# A minibinder against a Sphingobium 3'-5' exonuclease

The starting design is a helical minibinder of 64 residues that lays its second helix across the strands of its target, a 3'-5' exonuclease from Sphingobium.

Target sequence: MSTIMPDRHSQAADFLSTHPDYRVQRRLVPVTHFHVADPLSSSRIGVAIDVETTGLDRETDQIIELAVQRFRFDDRGRIIQVGMPRVWREDPGIPIDPKITKLTGLAAEDLAGHSINHAMAVDILSSADIIVAHNAAFDRPFVDRRLPAIAGKPWACSMAELDWLELGFEGRGLAHLVSQCGWFYEGHRAENDILALLYLLSHGLPDGETLLAKLIVLISTEK

Starting binder: MLYKEIAEKIRELGGIEDEKEIEEIYFKAENQIFPEYGENATDEESIEVIKRAIKKYKEWKKSK

The predicted pose of the binder on its target:
Amino acid sequence: MSTIMPDRHSQAADFLSTHPDYRVQRRLVPVTHFHVADPLSSSRIGVAIDVETTGLDRETDQIIELAVQRFRFDDRGRIIQVGMPRVWREDPGIPIDPKITKLTGLAAEDLAGHSINHAMAVDILSSADIIVAHNAAFDRPFVDRRLPAIAGKPWACSMAELDWLELGFEGRGLAHLVSQCGWFYEGHRAENDILALLYLLSHGLPDGETLLAKLIVLISTEK
Amino acid sequence: MLYKEIAEKIRELGGIEDEKEIEEIYFKAENQIFPEYGENATDEESIEVIKRAIKKYKEWKKSK
Repeated sequence: MSTIMPDRHSQAADFLSTHPDYRVQRRLVPVTHFHVADPLSSSRIGVAIDVETTGLDRETDQIIELAVQRFRFDDRGRIIQVGMPRVWREDPGIPIDPKITKLTGLAAEDLAGHSINHAMAVDILSSADIIVAHNAAFDRPFVDRRLPAIAGKPWACSMAELDWLELGFEGRGLAHLVSQCGWFYEGHRAENDILALLYLLSHGLPDGETLLAKLIVLISTEK
Repeated sequence: MLYKEIAEKIRELGGIEDEKEIEEIYFKAENQIFPEYGENATDEESIEVIKRAIKKYKEWKKSK
């Protein structure tokens, strides 16, 4: 946030958004924060994470793309700083099923010679007070196996741990949820998926709380 | 350069011990490194950015 003058497009979008016959969608863009920091508030570190894999089998399939993004959030679940995303591809050393290439946009030539920067990935994930994935039940087993040093870190699963229907949403897919919040993005970019997750977590509910605030409360009470 | 190495440099070069201040400076330094040097910044380039981030932070702090 740092707009010197009101953007005419933003003003038009705001105007149309109040009309019942219109739904306005805005493109996800990188940001450095969603809320301004209160110097007196405490804060914690989160890491948003997304993986692409050779398949769905946590025992035999491998990570082919890992995306992480650090963020700082306050005790009310407001994201006050957003870091730069880190994305690594990794050569699995085996042929890629064409179905996987269709789903992920990653072919063998995109992966050849690449590997996850183990030291940096562990360093980033170790700094987290909480790791957040939209489907942590899927991502976590792959991450723990590939990066065993971070096993035991706490995770939150935005898809599974929020009651989306009770919160007024349809479905649970990340792009679908973000679209209901008024945002769109082009697929096939791993960093766009974790940016989308941060936008979703920062979404304000009618009661004035963010979705991240709801997620943090649920995790604390279940410990 | 790793996060923990950047954090140690902020403490060393800035004389800053408060973890909240270190994290704030870290995020600002990281956002400057990518636009200026890209993903392959050397340690020397990163340290230069860290020094500037510390200086800007201290100037802001004095002005409040």

At the centre, binder F27 sits among target I45, R70, F71, R72, Q81, V82 and G83. On either side, binder E23 and E30 form salt bridges with target R70 and R86, respectively, while binder L2, Y3 and K4 meet a target helix around D123. All structures and binding effects here are computed rather than measured, and may be mistaken.

Each mutant is compared with the parent sequence, the best design up to that point.

## The middle of helix 2

Against the starting parent sequence, E24N is predicted to make a far better binder. The glutamate rests on target Q81 and hydrogen-bonds to it through its own backbone. Asparagine keeps that bond, adds a side-chain bond to Q81 and touches target P39. Nearby, binder E21 meets target L40 and binder W60 meets P39, while binder K20 gives up its hydrogen bonds to that loop. The gain may come from a closer fit against the loop, or from removing a charge. E24N is carried forward.

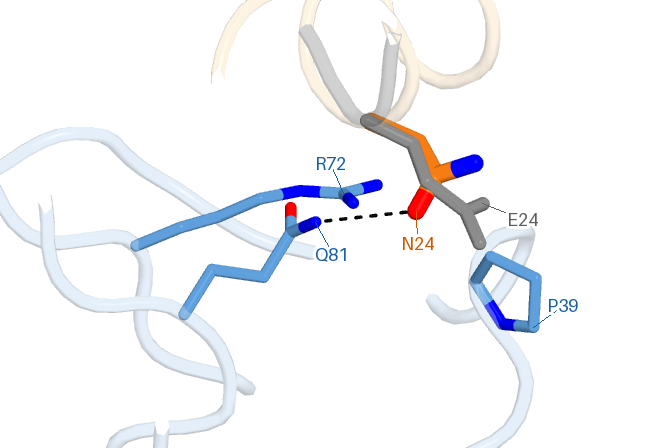
E24N beside target P39, R72 and Q81, with the old side chain in gray, the new one in orange and target residues in blue. Each close-up shows one of several predicted models, with close polar atoms joined by dashes; the description keeps to bonds found in a majority of the models.

Modelling E30H suggests much poorer binding. Glutamate lies against target G83 and M84, bonds to the M84 backbone and pairs with R86. The mutant cannot be placed reliably on the target, so its contacts are unknown, but a rigid ring may fit badly where a flexible chain lay.

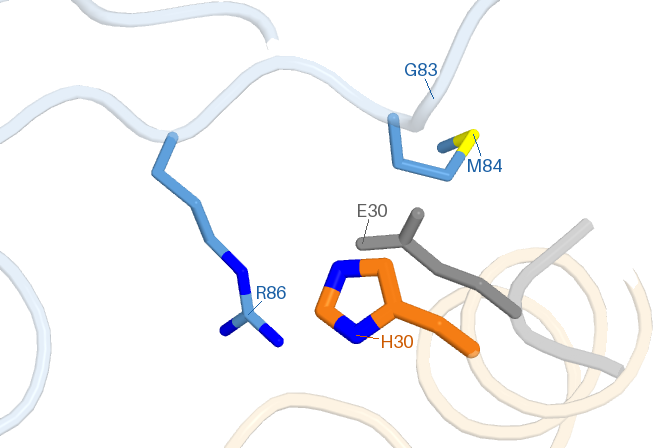
E30H with target G83, M84 and R86.

With N24F, the binder likely ranks alongside the parent sequence. Phenylalanine loses the side-chain hydrogen bond to target Q81, but leans on P39 and Q81 and retains the backbone bond. Both residues are neutral and reach P39, which may matter more than the lost bond. N24 stays.

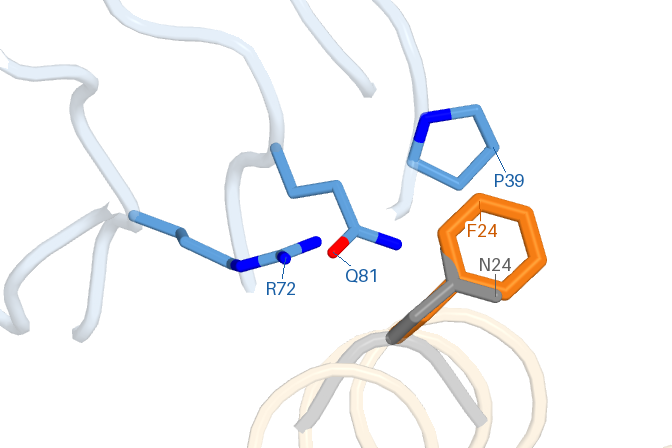
N24F with target P39, R72 and Q81.

F27L, compared with the parent sequence, is expected to produce far looser binding. The phenylalanine ring spans the central site from target I45 to G83, whereas leucine yields no dependable model of the complex. The site probably needs the particular shape of that flat, nonpolar ring.

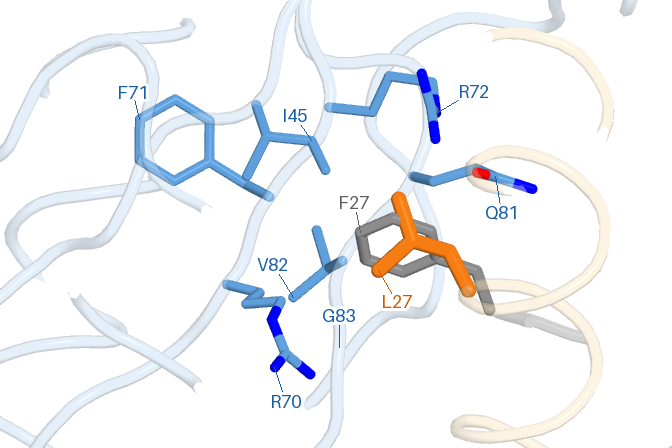
F27L among target I45, R70, F71, R72, Q81, V82 and G83.

## The start of helix 2 and the central site

For the E23F mutant, predicted affinity declines sharply. Phenylalanine still touches target I45 and reaches S127, but cannot form the salt bridge to R70. Binder Y3 also loses contact with target R70 and S127, and binder K4 loses its backbone bond to target D123. New contacts, including a hydrogen bond from binder Y26 to R70, apparently do not compensate.

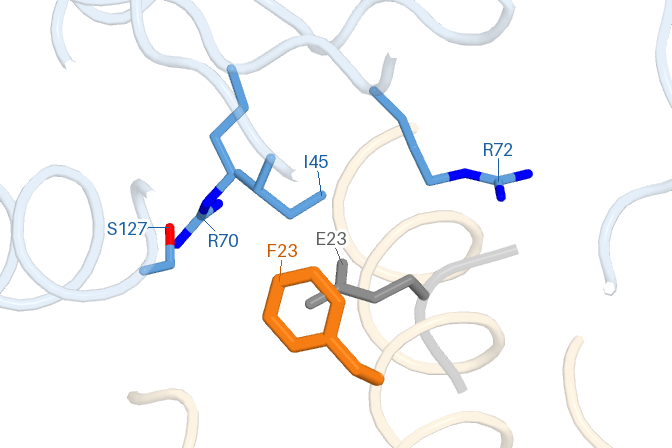
E23F with target I45, R70, R72 and S127.

Against the parent sequence, K20V is predicted to give a better binder. In the parent, lysine lies along target L40 and S41, and its backbone bonds to R72. Valine touches only L40, but binder Y57 and W60 from helix 3 now join it there. A short, nonpolar side chain plausibly lets a hydrophobic cluster close around this leucine. The parent sequence now carries E24N and K20V.

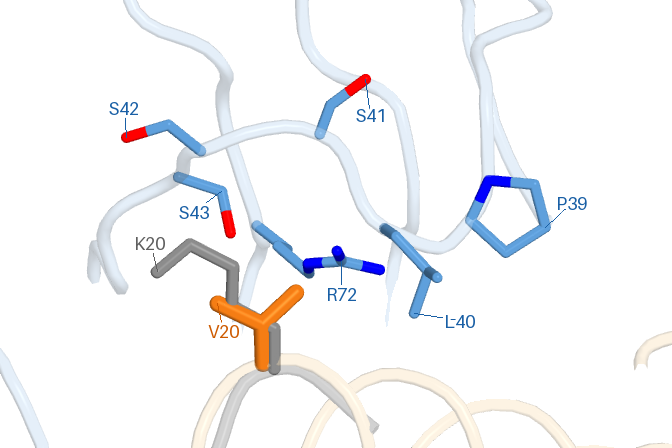
K20V with target P39, L40, S41, S42, S43 and R72.

Modelling F27Y suggests much weaker binding. Tyrosine adds only a hydroxyl to the ring that sits between the target's R70 and Q81 strands, yet no reliable bound arrangement emerges. Taken with F27L, this points to a closely fitted site that needs filling but has no room or partner for a polar tip.

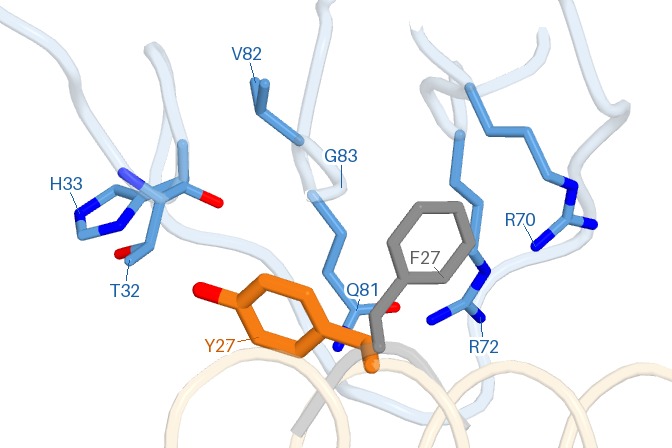
F27Y laid onto the parent's pose, with target T32, H33, R70, R72, Q81, V82 and G83.

With E23M, the binder likely ranks below the parent sequence. Methionine keeps the contact with target I45 and adds R72, but forfeits the R70 salt bridge. As with E23F, binder Y3 leaves target S127 and binder K4 loses its bond to target D123. Binder E30 picks up a bridge to R70 without rescuing the mutant, which suggests that the charge is most useful at position 23.

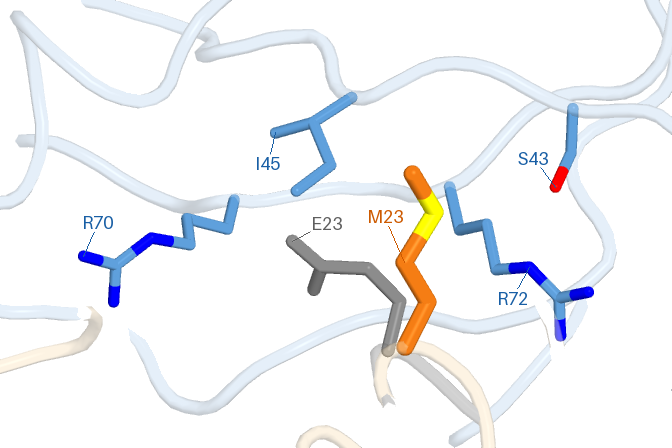
E23M with target S43, I45, R70 and R72.

## Helix 2 near target M84

For E30Q, the calculation gives binding about equivalent to that of the parent sequence. Glutamine stays against target M84 but loses the G83 contact, the bond to the M84 backbone and the R86 salt bridge. That bridge therefore seems dispensable when the replacement is neutral and shaped like glutamate. E30 is retained.

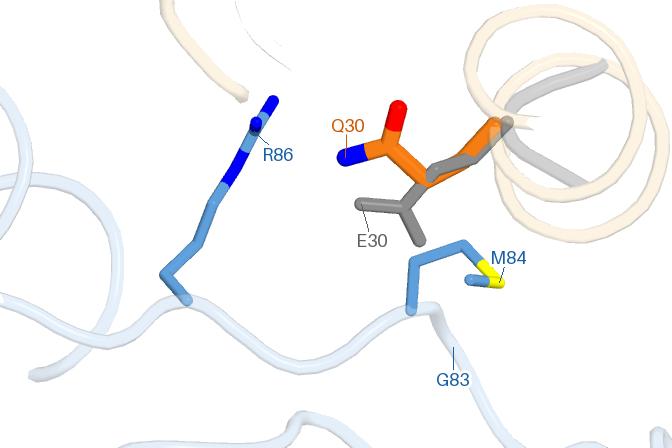
E30Q with target G83, M84 and R86.

For the N31F mutant, computed affinity declines. Asparagine touches target T32 and hydrogen-bonds to the backbone of V82. Phenylalanine keeps T32 and adds M84, but its side chain cannot make the bond, and binder N24 slips off target P39. A polar partner for the target backbone seems worth more here than added nonpolar surface.

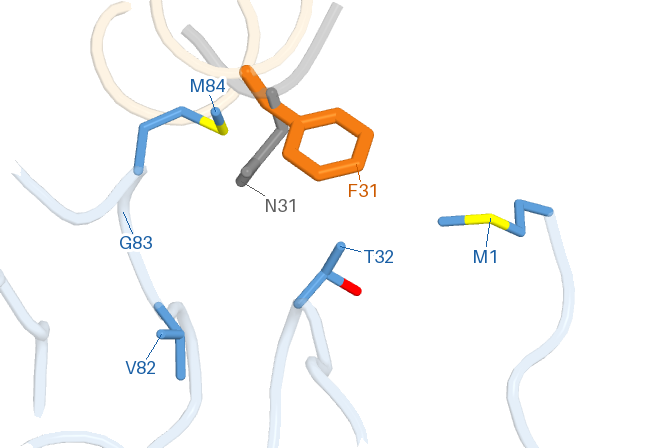
N31F with target M1, T32, V82, G83 and M84.

## The binder's N-terminus and the target arginines

Against the parent sequence, L2R is predicted to leave a poorer binder. Leucine rests on target M120 and D123. Arginine keeps both and reaches A119, but forms no salt bridge with the aspartate. Farther away, binder N24 and E30 lose their respective contacts with target P39 and G83. The local contacts do not clearly explain the decline.

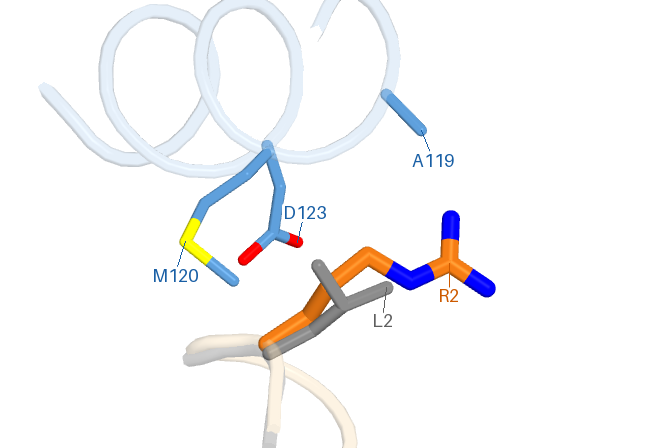
L2R with target A119, M120 and D123.

Modelling Y3K suggests poorer binding. Tyrosine lies against target R70, D123 and S127. Lysine keeps only the R70 contact and the bond from its own backbone to D123. Binder E23 loses its hold on target I45 and R70, although binder Y26 and E30 gain polar contacts with that arginine. Replacing the ring with a positive charge may unsettle the arrangement around R70.

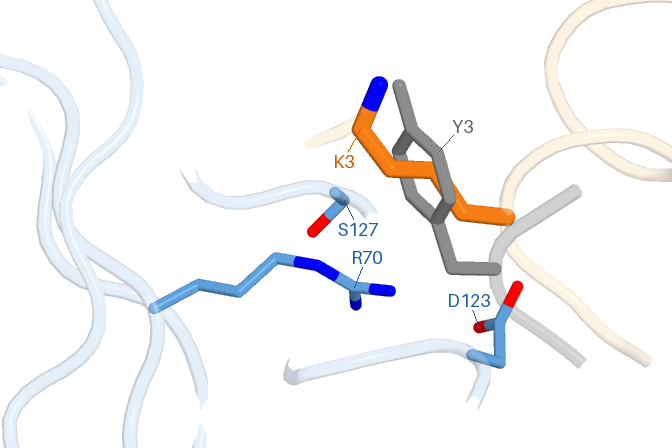
Y3K with target R70, D123 and S127.

With E30K, the binder likely ranks far below the parent sequence. The mutant has no trustworthy docked structure, but the edit puts a positive charge where glutamate pairs with target R86. Since neutral glutamine is tolerated, repulsion or extra length is a likelier cause than the missing salt bridge.

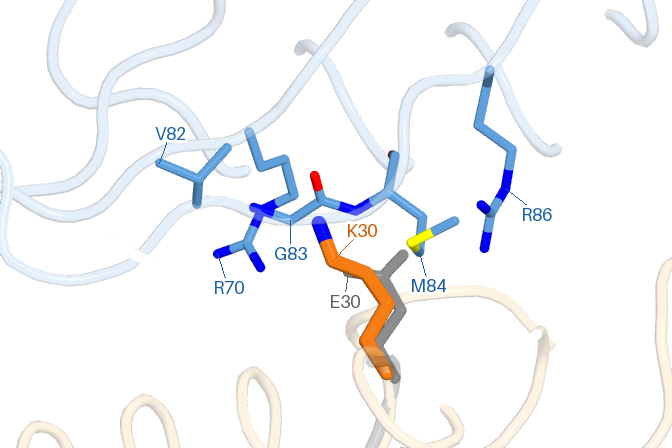
E30K laid onto the parent's pose, with target R70, V82, G83, M84 and R86.

Y3E, compared with the parent sequence, is expected to produce much looser binding. Glutamate gains a salt bridge to target R70 and keeps the backbone bond to D123. However, it loses the ring's packing against D123 and S127 and brings a negative charge close to the aspartate. Both charged replacements fare badly, so the ring probably matters, with repulsion an added cost here.

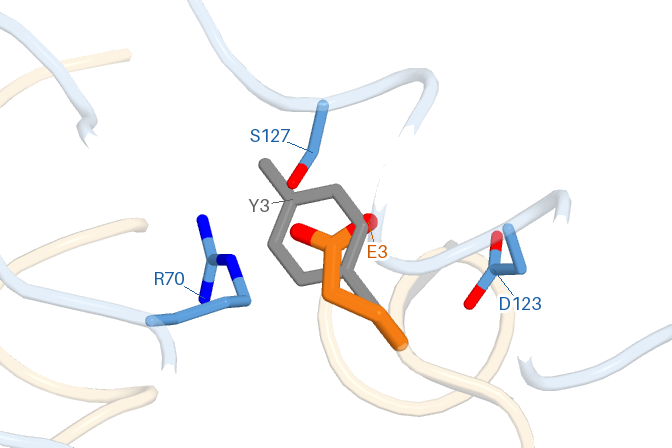
Y3E with target R70, D123 and S127.

For the E30R mutant, predicted affinity falls steeply. Where glutamate fits against target G83, M84 and R86, arginine gives no convincing placement. Histidine, lysine and arginine are all bulkier or longer than glutamate, and the latter two are positively charged, so crowding and repulsion from R86 may both contribute.

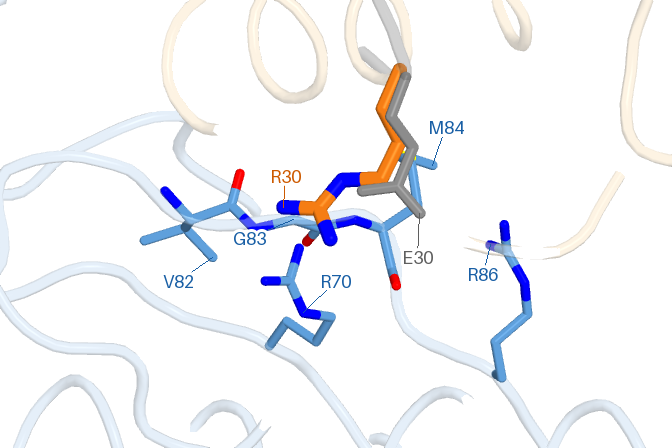
E30R laid onto the parent's pose, with target R70, V82, G83, M84 and R86.

## Helix 3 and the target loop

Against the parent sequence, W60M is predicted to make a far poorer binder. Tryptophan covers target P39 and L40, while with methionine the binder's position is uncertain. A thin, flexible chain presumably cannot replace the broad indole ring, a surface well suited to lying against proline.

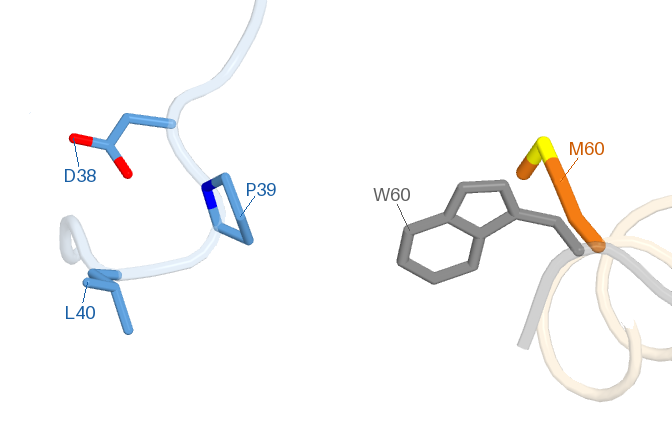
W60M with target D38, P39 and L40.

## The whole interface

The best design overall carries K20V and E24N, and is predicted to bind far better than the start, with a confidently modelled interface.

Final binder: MLYKEIAEKIRELGGIEDEVEIENIYFKAENQIFPEYGENATDEESIEVIKRAIKKYKEWKKSK

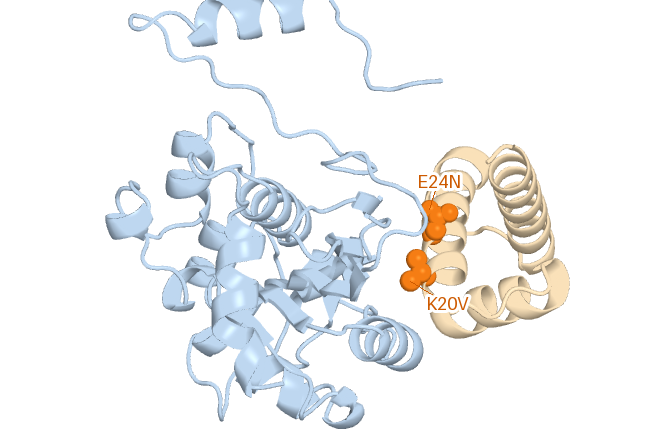
The final complex, with the target in pale blue, the binder in pale orange and binder V20 and N24 as orange spheres.

The predictions favor aromatic anchors on the binder: F27 in the central site, Y3 between target R70 and the D123 helix, and W60 over target P39 and L40. Beside that loop, they favor a small nonpolar residue at binder position 20 and a neutral one that reaches P39 at position 24, where asparagine and phenylalanine do about equally well.

They also favor an acid at binder position 23 to pair with target R70, a hydrogen-bonding side chain at 31 for the target V82 backbone, and glutamate or glutamine at 30. The changes to avoid in the binder are shrinking the aromatic anchors, adding a hydroxyl to F27, making 23 or 31 nonpolar, and placing arginine at 2, either charge at 3, or histidine, lysine or arginine at 30.